The target is a DUF2513 domain-containing protein from Pseudomonas.

Target sequence: MQRDMDLMRLVVLEVEKDHQGPNDLVSYEDFESDMVIDGFTPAQVEYHLKLAVQSRLFDMPRNAGGLYIFSGLTPSGHDFADSVRDEKIWKMTKEGALKAGGFTFELLGQLAKGLVKQQIEKRTGVTL

Starting binder sequence: HLSVLTKEQLKILKKEVADFSPKALELIREWKEAIKEGIQEKLDKGEPKASIRAALDNAKLLRKLEKEVEAHQ

All structures and binding outcomes here are computed, not measured.

Trial 1 introduces L43V in helix 2 of the starting binder, the initial template. L43 packs against target R62 and I69. The mutation is flagged as probably binding more loosely than the template. The variant cannot be placed reliably on the target, perhaps because valine is too short to reach these residues.

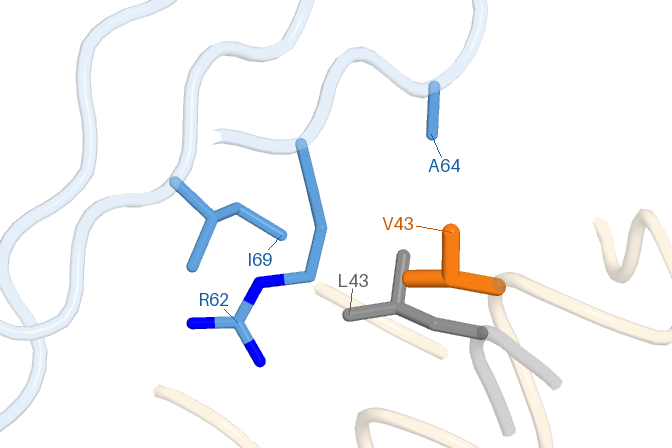
L43V beside target R62, A64 and I69, with the old side chain in gray, the new one in orange and target residues in blue. Only one of the repeated predictions is pictured each time, with dashes for its possible hydrogen bonds; a bond that most other predictions lack is treated as absent in the text.

Trial 2 makes K36N in helix 2, where lysine hydrogen-bonds to the backbone of target P22 and rests against N23 and L25. If tested, it should come out level with the template, which is retained. Asparagine bonds to the backbone of target N23 and still touches L25, so one bond to this loop seems to substitute for another.

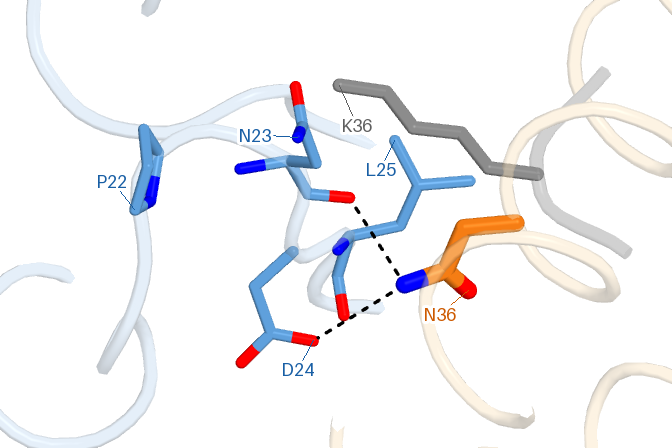
K36N with target P22, N23, D24 and L25.

Trial 3 pairs L43I, at the contact with target R62 and I69, with I52V in helix 3, where isoleucine grazes target A64, L67 and I69. With both, the binder likely ranks below the template. No dependable binding mode emerges. Like valine, isoleucine branches next to the backbone and may fit position 43 poorly, although I52V could also be responsible.

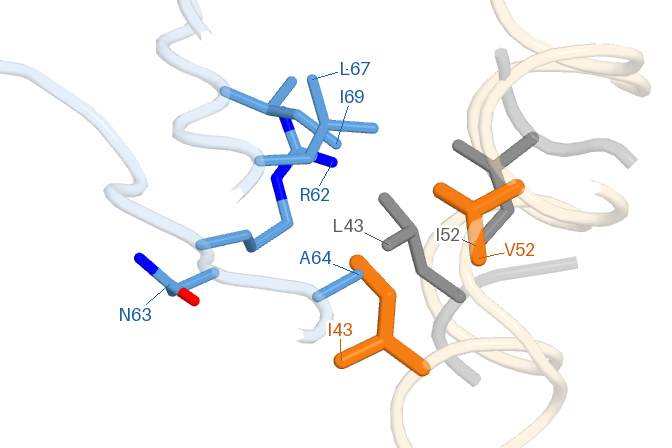
L43I and I52V with target R62, A64, L67 and I69.

Trial 4 combines L43H with L56M. L43 covers target R62 and I69, while L56, in helix 3, lies across target strand residues S27, L67 and I69. The pair is flagged as probably far looser than the template. Its position on the target is uncertain. Polar histidine or flexible methionine may disrupt the largely hydrophobic packing, but their effects cannot be separated.

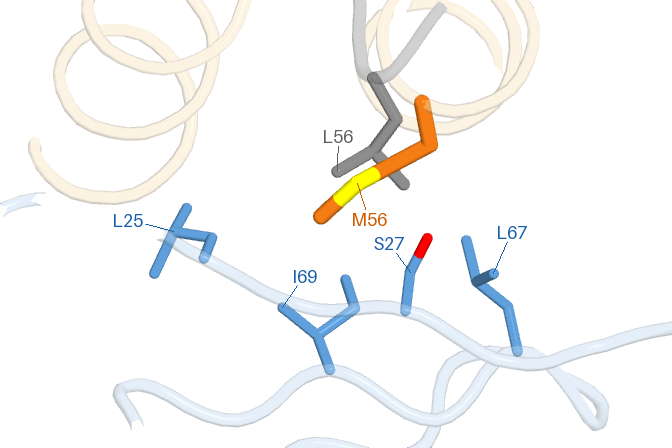
L56M with target L25, S27, L67 and I69.

Trial 5 makes E33A in helix 2, replacing a glutamate with no consistent target contact. If tested, it should come out ahead, and it becomes the template. Alanine only brushes target N23, so direct contacts do not explain the gain. Removing a negative charge may ease the approach to the loop bearing target D24.

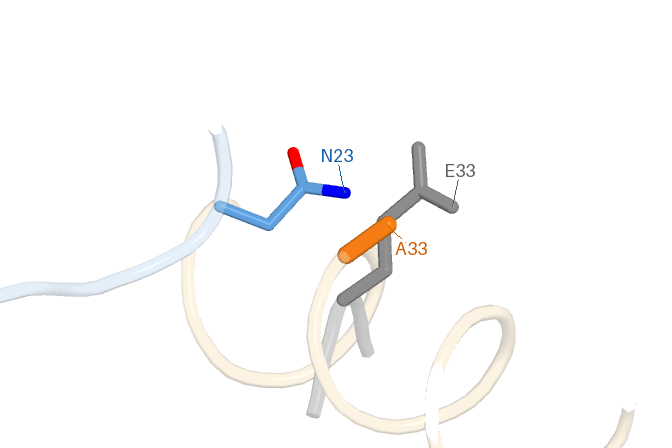
E33A beside target N23.

Trial 6 introduces R29Y at another helix 2 position without a stable partner on the target. With tyrosine, the binder likely ranks alongside the template, and the mutation is set aside. The ring merely skims target N23, apparently burying too little surface to matter.

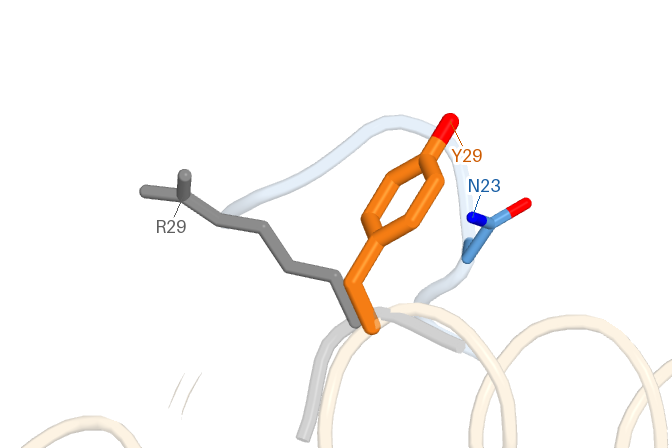
R29Y beside target N23.

Trial 7 makes K49E in helix 3. The lysine forms a salt bridge with target E29, packs against E29 and L67, and hydrogen-bonds to the G65 backbone. The mutation is flagged as probably much looser than the template. No reliable complex is predicted. Glutamate cannot donate that hydrogen bond and presumably repels target E29.

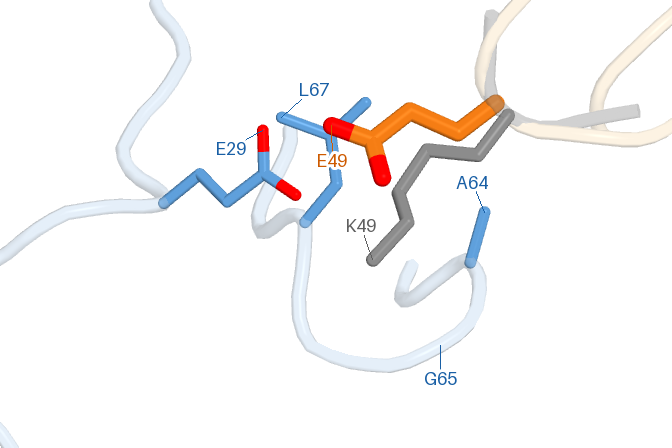
K49E laid onto the template's pose, with target E29, A64, G65 and L67.

Trial 8 introduces K36S, replacing the lysine that contacts target P22, N23 and L25. If tested, it should fall behind the template. Serine touches target D24 and L25 and bonds to the L25 backbone. Other contacts shift, with new salt bridges forming while binder Q40 loses its bond to target R62 and binder L56 leaves target S27. Unlike lysine and asparagine, serine may be too short to hold the backbone at target P22 or N23.

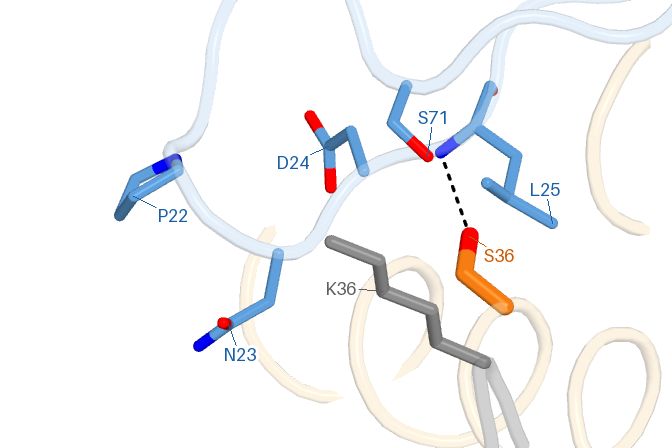
K36S with target P22, N23, D24 and L25.

Trial 9 makes R63Q in helix 3, where arginine bonds to the backbone of target D18 and leans on Q20. With glutamine, the binder likely ranks far above the template and replaces it. Q63 packs against target D24 and hydrogen-bonds to the L25 backbone. Binder K60 gains a bond to target S27, and binder K36 moves its bond from target P22 to N23, although binder I39 and D44 lose their contacts with target L25 and R62, respectively. The shorter amide may seat the helix better along this stretch of the target.

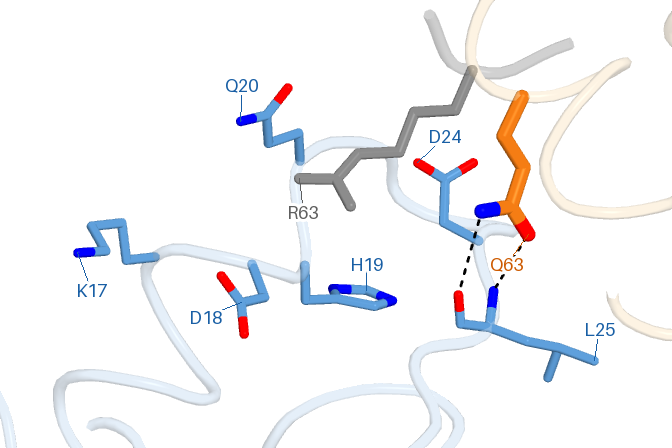
R63Q with target D18, Q20, D24 and L25.

Trial 10 introduces K67N one turn further along helix 3, where lysine lies against target Q20 and forms a salt bridge with D24. It is flagged as probably looser than the template. Asparagine scarcely reaches Q20, and binder K32 also loses its salt bridge to target D24. Leaving this aspartate without either positive partner is a plausible cause.

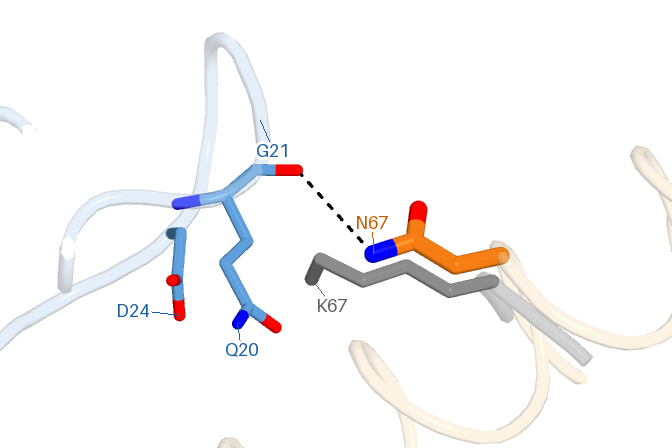
K67N with target Q20, G21 and D24.

Trial 11 makes E70L near the end of helix 3, where glutamate has no lasting target contact. If tested, it should come out even with the template, which stays unchanged. The salt bridge from binder D44 to target R62 returns, but leucine itself engages nothing, probably because it lies too far from the target.

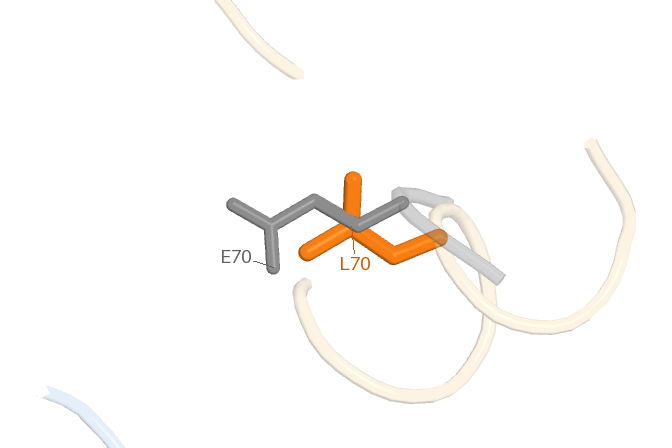
E70L, with no target residue close enough to draw.

Trial 12 introduces Q63N, shortening the amide that touches target D24 and bonds to the L25 backbone. With asparagine, the binder likely ranks below the template. N63 makes only glancing contact with D24 and lacks the backbone bond. The links from binder K36, K60 and K67 to target N23, S27 and D24, respectively, also break. Length appears decisive, with glutamine fitting better than either arginine or asparagine.

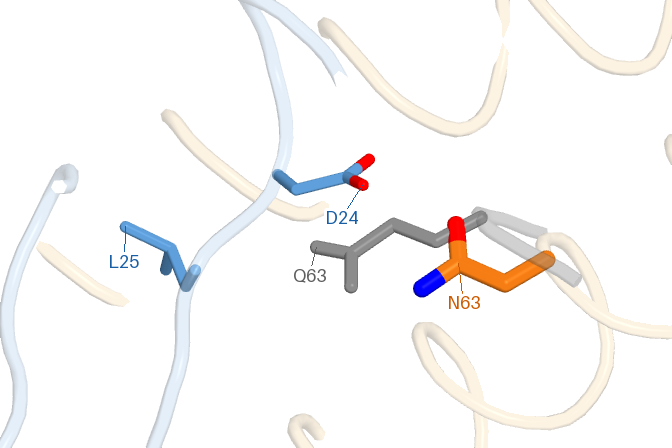
Q63N with target D24 and L25.

Trial 13 combines K32I and L56R. K32, in helix 2, packs against target N23 and pairs with D24, while L56 sits among target L25, S27, L67 and I69. The combination is flagged as probably far looser than the template. The variant finds no well-defined placement. Burying arginine's charge in a hydrophobic patch is a likely penalty, though K32I may contribute.

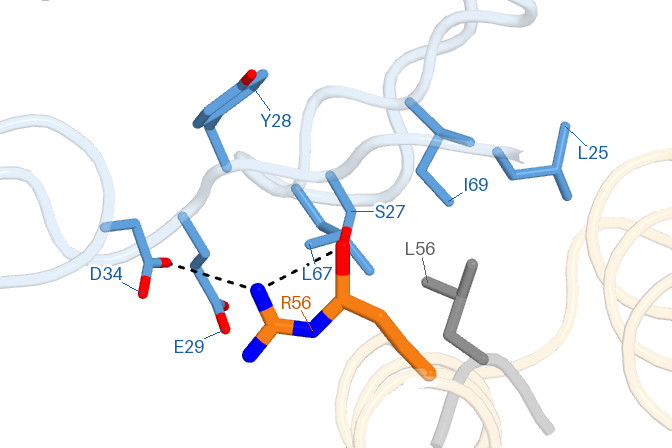
L56R with target L25, S27, E29, L67 and I69.

Trial 14 makes K32N alone, at the same contact with target N23 and D24. If tested, it should trail the template. Asparagine holds neither residue, suggesting that it is too short to reach the loop from here.

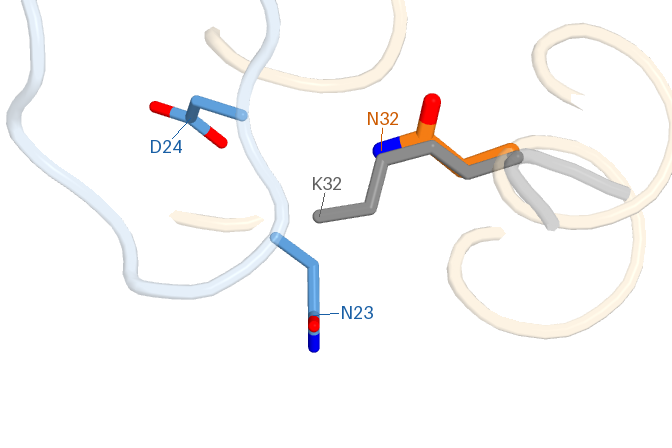
K32N with target N23 and D24.

Trial 15 introduces R53Q in helix 3, where arginine forms a salt bridge with target E29. With glutamine, the binder likely ranks far below the template. Q53 only grazes target E29 and L67, and binder I52 and K36 lose their packing on target L67 and bond to target N23, respectively. Together with K49E, this suggests that target E29 favors positive charge at both binder positions.

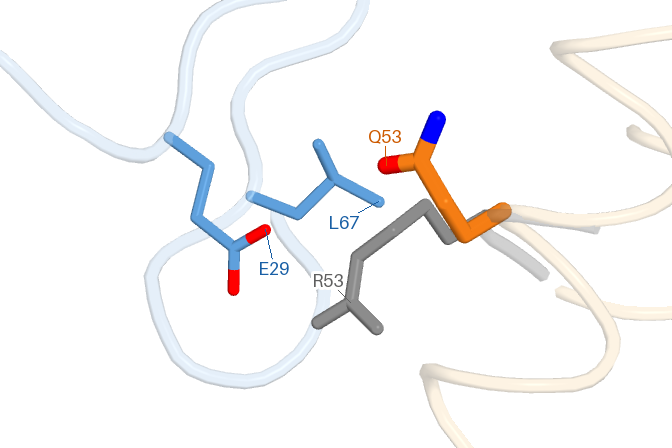
R53Q with target E29 and L67.

Trial 16 makes K67D, reversing the charge that faces target Q20 and D24. It is flagged as probably much looser than the template. The bound arrangement becomes uncertain. Repulsion from target D24 would explain why aspartate fares worse than neutral asparagine.

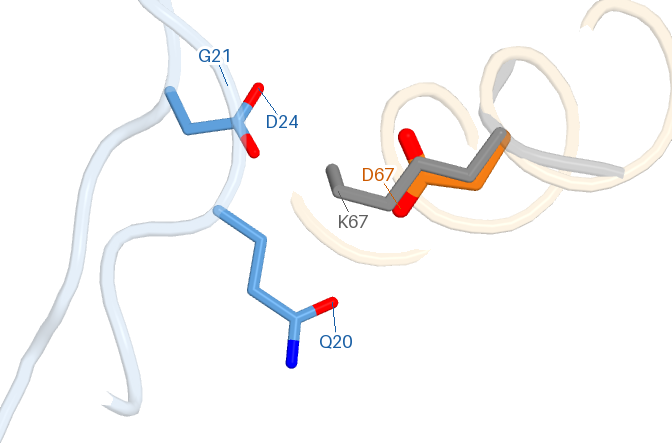
K67D laid onto the template's pose, with target Q20, G21 and D24.

Trial 17 pairs I28V and K32H in helix 2. I28 has no persistent target contact, whereas K32 touches target N23 and forms a salt bridge with D24. If tested, the pair should come out ahead of the template, and both mutations are kept. V28 stays clear of the target, H32 packs against N23 without the salt bridge, and binder D44 pairs again with target R62. The ring may preserve useful packing that asparagine cannot, but neither mutation can be credited alone.

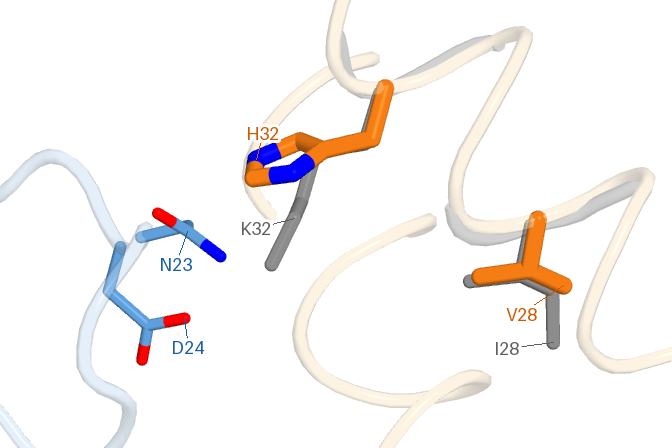
K32H and I28V with target N23 and D24.

The best design carries I28V, K32H, E33A and R63Q. It has a confidently modelled interface and is predicted to bind far better than the starting binder.

Final binder sequence: HLSVLTKEQLKILKKEVADFSPKALELVREWHAAIKEGIQEKLDKGEPKASIRAALDNAKLLQKLEKEVEAHQ

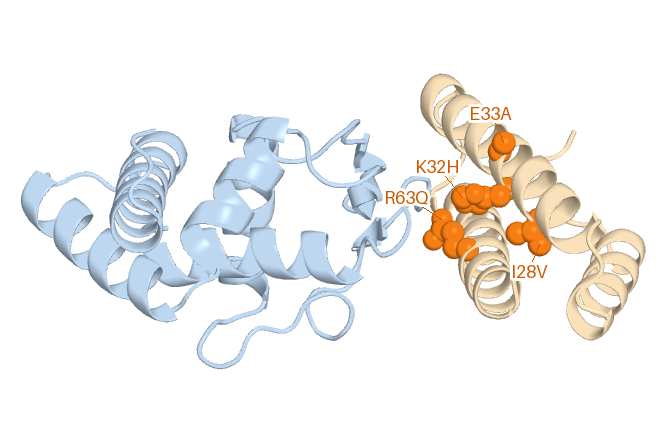
The final complex, with the target in pale blue, the binder in pale orange and side chains that differ from the start as orange spheres.

Against this target, the predictions favor a hydrophobic center flanked by complementary charges. Leucines at binder positions 43 and 56 cover the patch formed by target L25, R62, L67 and I69. Long, positive side chains are favored at positions 49 and 53, facing target E29, and at 67, facing target D24. Along the target loop from N23 to L25, reach appears to matter: glutamine at binder position 63 and lysine or asparagine at 36 bond to the backbone, while histidine at 32, seen only alongside V28, packs against target N23. Alanine is preferred to glutamate at 33.

The predictions disfavor acidic residues at 49 or 67, neutral amides in place of the charges at 53 or 67, and short side chains such as serine at 36 or asparagine at 32 or 63. Every variant that replaces L43 or L56 is also predicted to bind more weakly, although only L43V is examined alone.